Mutations in a minibinder directed at ribosomal protein uL22

The binder covers a largely helical surface of large ribosomal subunit protein uL22 from Rhabditida, rich in leucine and other nonpolar residues and bordered by polar ones. It is a 93-residue helical minibinder that starts with its first helix laid across this surface. Nothing here is measured; all structures and outcomes are computed predictions.

Target sequence: MGKIHYSKQPENSTKSCKARGSDLRVHFKNTHETAQAIKHMPLKRAIRFLENVKEKKEIVPFRKFNHRVGRKAQTKAWGHTQGRWPKKSAEFLLQLLRLVIF

Starting binder: SPSWLARAAINLAIAMAEIMGEAAAEEGVEFDEDDEESYYEYAISRMSISMLERLIRIKERGIEKTDDPEEKALIEVMLQRLRDELAKRRAAQ

Computed backbone of the complex, before any changes:
């Protein structure tokens, strides 16, 4: 009556595709601009903002290191014109906040 | 004031990010996202004595504010590690 099955051909999962360290390398100019964005935020807002930057839901305004930085509509919330979404810098700051808080 | 701890934490994280960002760029240091302990060890190694003192103070106040004994125990382990590192650096000055 029942049957079962298996077999065979395995999958090799090469699920060791963790990001290499170069994917975690953080650009100083991007990290500076991201740090300036959270400088005056309450902590819970800063954490939420950094998470939203990683998803491009909120933008980091680029004020000091803005050469060749494009104009983006999301910067209107900052009263500014130029910005980016530096995912690596946002993750870096989130990890530092975790170290300091926990 | 109730927000001083959170403000101190953000300011310290910003200062650490600036110092570590410059050091990482110059040294080519790479971090494994899945190995938080290595990341914490590197961050602590780049702190100045004054940053370590400030982090210790933040952790001391964090223990005062938490009611969860498991969380207190985790903070205390980190706090002892920071105190040991600070003592090591003071002895080496």
């Amino acid at each position: 009556m029942g049957k079962i099955h298996y077999s065979k051909q395995p999958e090799n999962s090469t699920k060791s595709c963790k990001a290499r360290g170069s994917d975690l390398r953080v650009h100083f100019k991007n990290t500076h601009e991201t740090a300036q964005a959270i400088k005056h935020m309450p902590l819970k807002r800063a954490i939420r903002f950094l998470e939203n930057v990683k998803e491009k839901k909120e933008i980091v305004p680029f004020r000091k290191f803005n050469h060749r930085v494009g104009r983006k509509a999301q910067t209107k919330a900052w009263g500014h014109t130029q910005g980016r979404w530096p995912k690596k810098s946002a993750e870096f700051l989130l990890q530092l906040l975790r170290l300091v808080i926990f | 004031s109730p927000s001083w701890l959170a403000r101190a934490a953000i300011n310290l994280a910003i200062a650490m990010a600036e110092i570590m960002g410059e050091a990482a760029a110059e040294e080519g240091v790479e971090f494994d996202e899945d190995d938080e302990e290595s990341y914490y060890e590197y961050a602590i190694s780049r702190m100045s004595i004054s940053m370590l003192e400030r982090l210790i103070r933040i952790k001391e106040r964090g223990i005062e504010k938490t009611d969860d004994p498991e969380e207190k125990a985790l903070i205390e382990v980190m706090l002892q590690r920071l105190r040991d590192e600070l003592a090591k650096r003071r002895a080496a000055q």

Each round mutates the current lead, initially the starting binder. All mutated residues belong to the binder.

Round 1 combines Ala9 to Asn with Tyr39 to Glu. Ala9, in helix 1, grazes target Leu97, Val100 and Ile101; Tyr39, in helix 2, rests against target Phe92, Gln95 and Leu96 and hydrogen-bonds to the Phe92 backbone. With both mutations, predicted binding appears greatly diminished, and the pair is dropped. No reliable complex emerges. Polar groups may be costly to bury here, but neither mutation can be singled out.

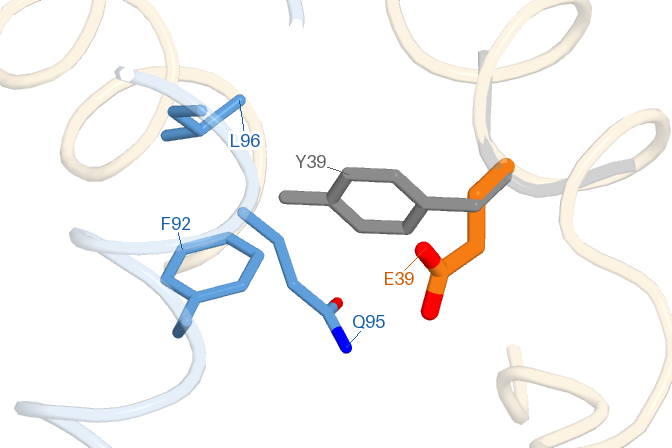
Tyr39 to Glu, overlaid on the earlier pose, with the old side chain gray, the new one orange, and target Phe92, Gln95 and Leu96 blue. Throughout, dashed lines are the polar contacts of just the one model drawn; the discussion ignores those that don't recur across predictions.

Round 2 changes Ala9 to Leu and Leu12 to Ile, both in helix 1 beside target Val100. All told, the variant is predicted to bind far more weakly and is discarded. Its placement is uncertain; extra bulk at position 9, or branching near the helix backbone at 12, could disturb a close fit.

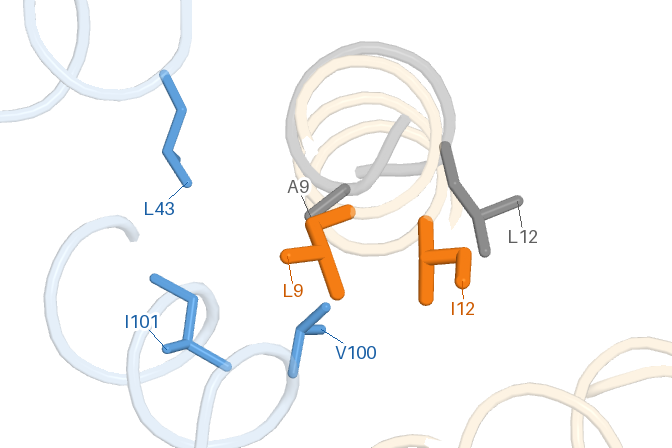
Ala9 to Leu and Leu12 to Ile, with target Leu43, Val100 and Ile101.

Round 3 pairs Ala13 to Phe with Lys59 to Arg. Ala13, in helix 1, sits against target Leu96 and Leu97. Lys59, in helix 3, lies along target Phe102 and hydrogen-bonds to the backbone of Leu99, Val100 and Phe102. With this pair, the binder's hold is expected to loosen sharply, so the lead stands. The new contacts cannot be assigned, though a phenyl ring may not fit where a methyl group did.

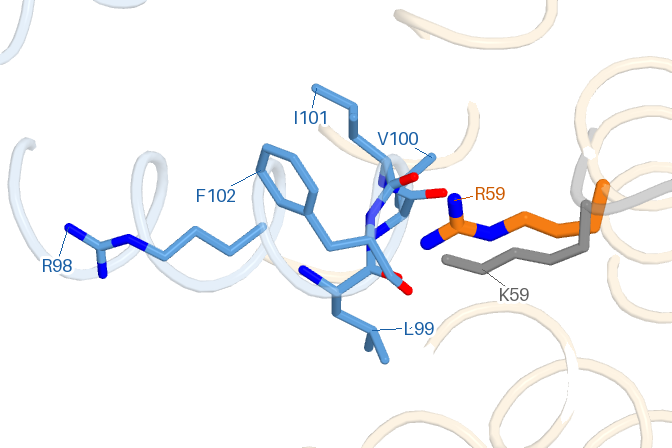
Lys59 to Arg, overlaid on the earlier pose, with target Arg98 through Phe102.

Round 4 introduces Gly21 to Leu in helix 1 and Glu33 to Pro in the following loop. Gly21 only brushes target Phe92, and Glu33 has no persistent partner. In the model, the pair seems to help binding, and it becomes the current lead. Leu21 meets target Phe28, Thr31 and Phe92, while the binder shifts and its Arg7 loses hydrogen bonds to the target backbone. Filling a nonpolar gap is a plausible cause, although proline may also stiffen the loop.

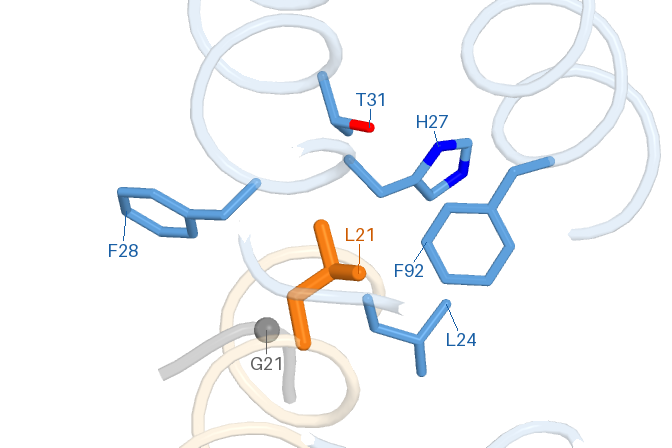
Gly21 to Leu in the new pose, with target Phe28, Thr31 and Phe92.

Round 5 changes Leu21 to Lys, at that same patch, and Met78 to Gln, where helix 4 lightly touches target Leu99. In their presence, predicted binding appears diminished, and neither is kept. Lys21 retains only target Phe28, and Gln78 grazes target Phe102 in a shifted pose. A charged tip probably suits the aromatic patch less well than leucine does.

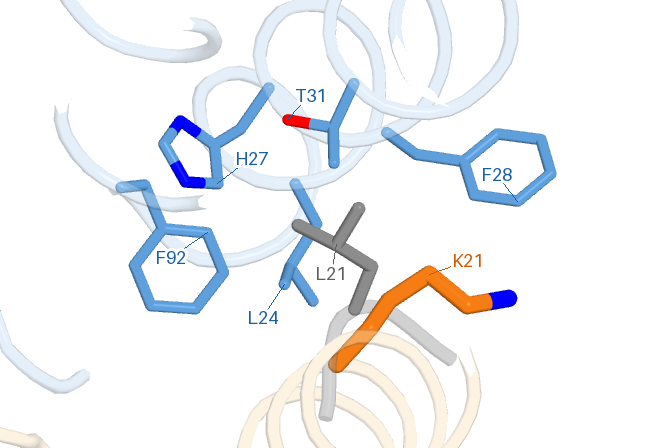
Leu21 to Lys, with target Phe28, Thr31 and Phe92.

Round 6 combines Ile10 to Trp with Glu30 to Trp. Ile10, in helix 1, nestles against target Ile38 and Leu43, while loop residue Glu30 forms a salt bridge with target Arg20. Overall, the variant binds much more weakly in the prediction and is set aside. It has no dependable pose; crowding and loss of the charge pair are both possible causes.

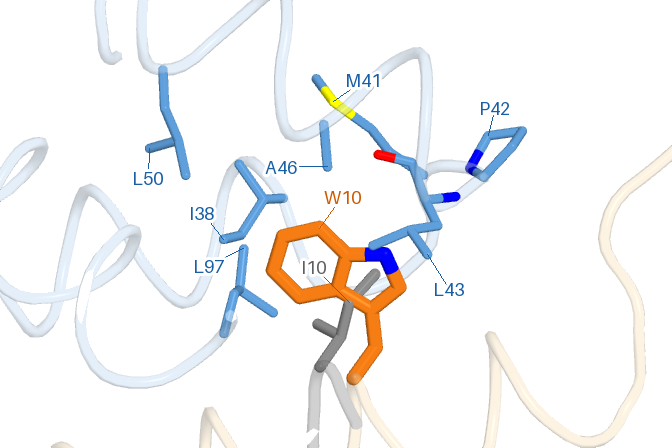
Ile10 to Trp, with target Ile38, Leu43 and their neighbors.

Round 7 makes Ile10 to Tyr alone, again beside target Ile38 and Leu43. Provided tyrosine is present, the modelled hold loosens greatly, so isoleucine stays. The binder again cannot be placed reliably, which suggests that this site accommodates a compact aliphatic group better than a large ring.

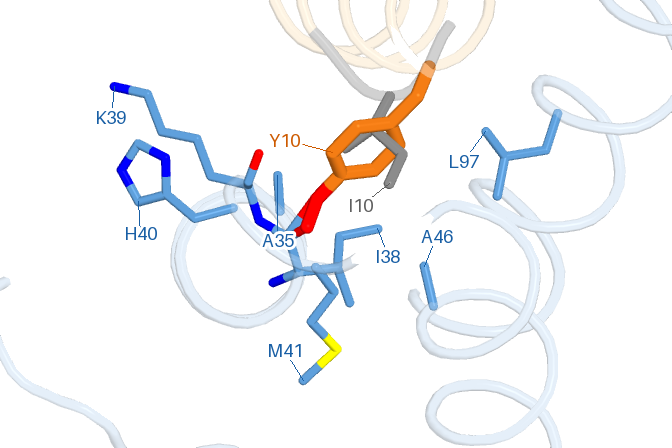
Ile10 to Tyr, with target Ala35, Ile38, Lys39 and their neighbors.

Round 8 changes Ala24 to Asn and Ala25 to Asp, late in helix 1. Ala24 contacts target Leu24, whereas Ala25 has no steady partner. The pair seems to matter little for predicted binding and is not retained. The pose shifts, Asn24 just reaches target Leu24, and Asp25 remains free, as might be expected at an exposed rim.

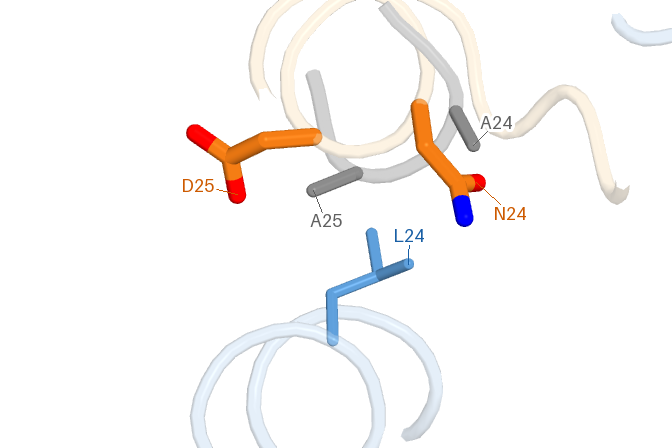
Ala24 to Asn and Ala25 to Asp in the new pose, with target Leu24.

Round 9 pairs Ala17 to Val in helix 1 with Ile75 to Glu in helix 4. Ala17 lies against target Phe92, and Ile75 skims target Phe102. With both present, computed binding appears strongly diminished, and the lead is unchanged. Val17 meets target Leu93 and Leu96, and Glu75 target Phe102, but binder Ile10, Ala13 and Ile14 each lose contacts. Valine may lever the helix out of position.

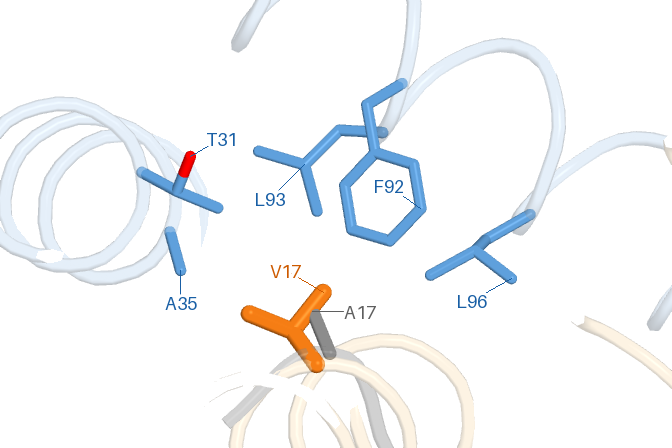
Ala17 to Val, with target Phe92, Leu93 and Leu96.

Round 10 introduces Leu12 to Asp and Lys59 to Met. Leu12 covers target Val100, and Lys59 bonds to the nearby target backbone. Taken together, these give far weaker predicted binding and are dropped. No trustworthy arrangement results. Aspartate would bring charge to a nonpolar contact, and methionine cannot donate lysine's hydrogen bonds; either could be responsible.

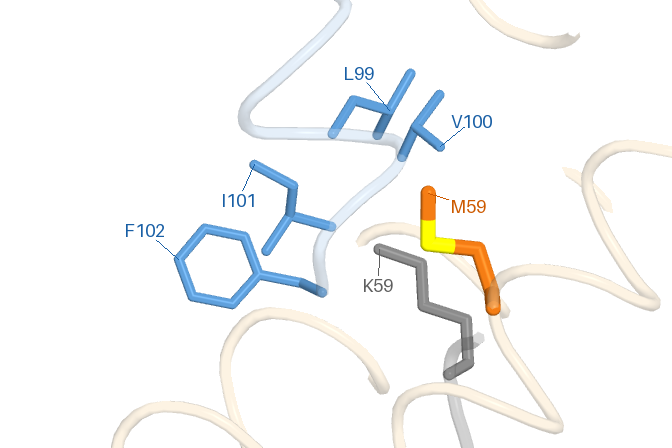
Lys59 to Met, with target Leu99 through Phe102.

Round 11 combines Ala9 to Gln with Lys59 to Arg, replacing residues that both touch the target around Val100. The hold is expected to slacken markedly, and neither mutation is kept. Gln9 contacts target Val100 and Ile101, while Arg59 bonds to the backbone of target Leu99 and Phe102 in a shifted pose. These contacts do not readily explain so large a loss.

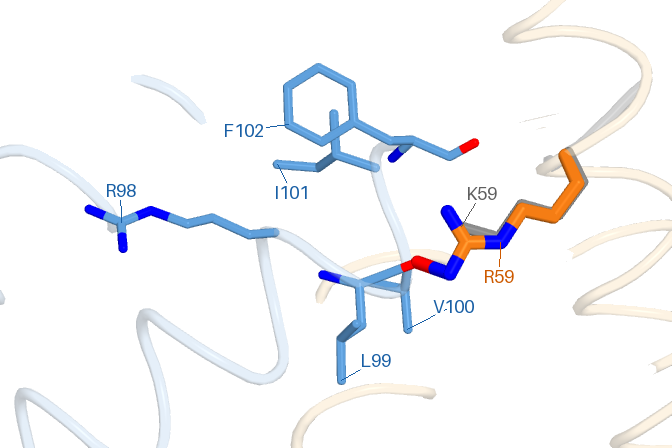
Lys59 to Arg, with target Arg98 through Phe102.

Round 12 changes Tyr39 to Asn, removing a ring that now rests on target Phe92 and Gln95. The mutation seems to help predicted binding and joins the current lead. Asn39 hydrogen-bonds to target Gln95, and as the binder moves, its Phe31 reaches target Phe92 and its Glu36 meets target Gln95. The small neutral amide probably suits glutamine while letting neighboring residues approach.

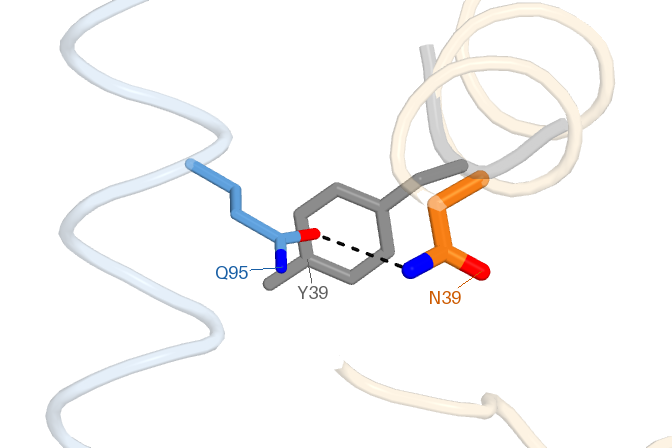
Tyr39 to Asn in the new pose, with target Gln95.

Round 13 makes Lys59 to Met alone; the lysine still bonds to the backbone of target Leu99, Val100 and Phe102. In the presence of methionine, modelled binding appears severely diminished, so lysine stays. Met59 has no lasting contact, and the binder shifts, separating its Phe31 from target Phe92. The lysine's amino group likely anchors this end of the interface.

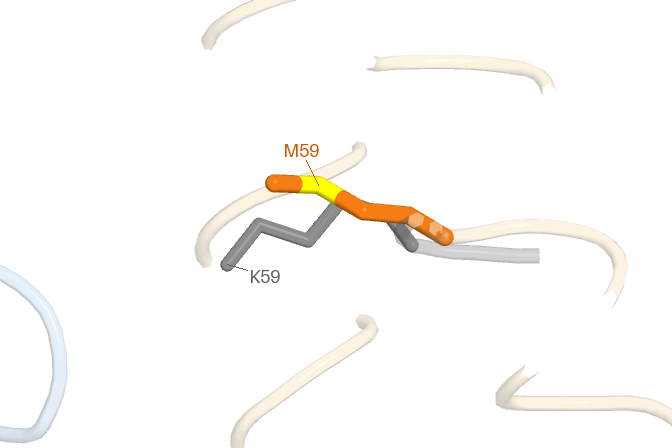
Lys59 to Met, with the old binder overlaid on the new pose and no target residue near enough to draw.

Round 14 pairs Tyr40 to Ala in helix 2 with Leu55 to Thr in helix 3. Tyr40 touches target Gln95 and Leu99 and bonds to the Gln95 backbone; Leu55 lies against target Val100. All told, this variant is predicted to bind more strongly and becomes the current lead. Both new residues merely graze the target, but binder Ala9 now presses on target Ile101, and binder Ile44 on target Leu99. Less bulk may allow closer seating, although the two contributions are not separated.

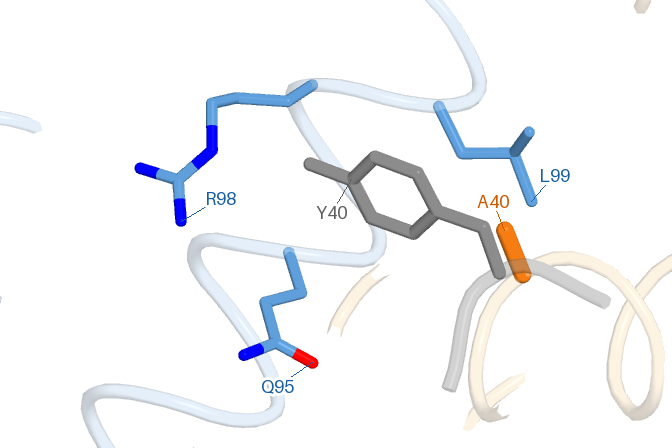
Tyr40 to Ala, with target Gln95, Arg98 and Leu99.

Round 15 changes Arg7 to Glu and Met16 to Glu in helix 1. Arg7 brushes target Lys39 and His40, and Met16 covers target Leu96. Given both glutamates, the hold is predicted to loosen greatly, and the lead stands. Glu7 keeps the same faint contacts, whereas Glu16 has no steady partner, suggesting that lost nonpolar packing contributes.

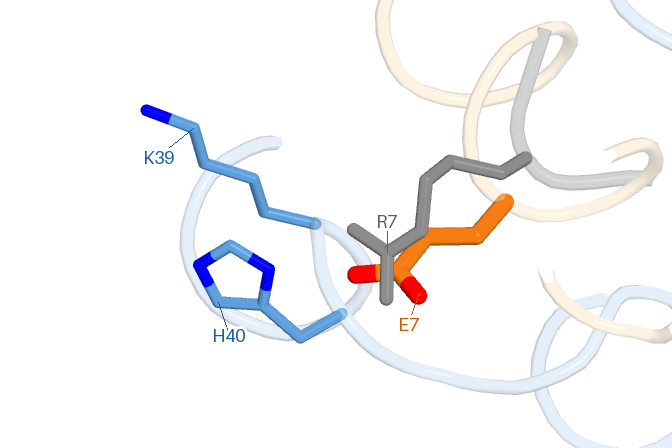
Arg7 to Glu, with target Lys39 and His40.

Round 16 introduces Ala6 to Gly and Glu18 to Pro in helix 1. Ala6 contacts target Leu43, and Glu18 has no consistent partner in the current lead. The pair seems to aid computed binding and is carried forward. Gly6 and Pro18 only skim target Leu43 and Phe28, respectively, while binder Val29 and Phe31 gain contact with target Met1. Both substitutions usually destabilize helices, and the local contacts do not explain the gain.

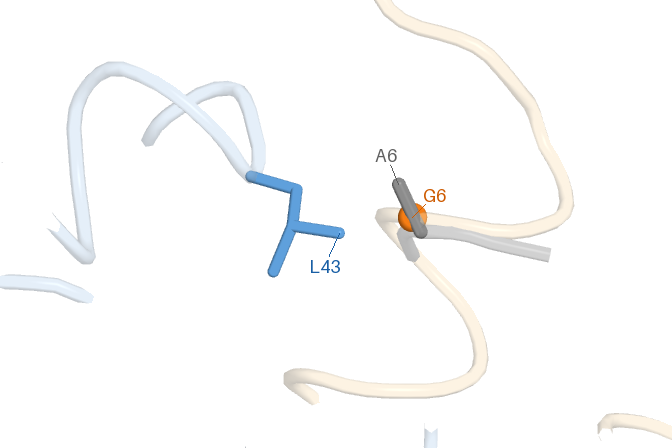
Ala6 to Gly, with target Leu43.

This last variant is the best overall, with a confidently modelled interface and far better predicted binding than the start. It carries Gly6, Pro18, Leu21, Pro33, Asn39, Ala40 and Thr55.

Final binder: SPSWLGRAAINLAIAMAPIMLEAAAEEGVEFDPDDEESNAEYAISRMSISMLERTIRIKERGIEKTDDPEEKALIEVMLQRLRDELAKRRAAQ

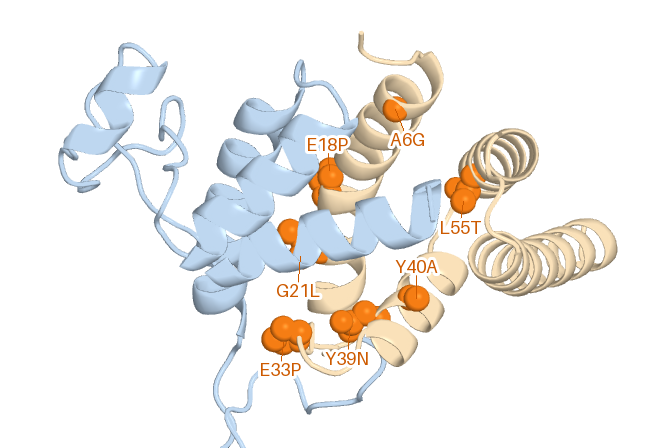
The final complex, with the target pale blue, the binder pale orange and the side chains that differ from the start as orange spheres.

For this target, the predictions favor a closely fitted nonpolar face on binder helix 1: Ile10 against target Leu43, Leu12 and Met16 against target Val100 and Leu96, and Leu21 between target Phe28 and Phe92, with small alanines at 9, 13 and 17. They also favor hydrogen bonds from binder Lys59 to the target backbone at Leu99 and Phe102, and from binder Asn39 to target Gln95, together with smaller side chains at binder positions 40 and 55. They disfavor large rings at 10, methionine at 59, bulk in place of those alanines, and charge at 12, 16 or 21. Single mutations support the preferences at 10, 39 and 59; the rest are inferred from pairs.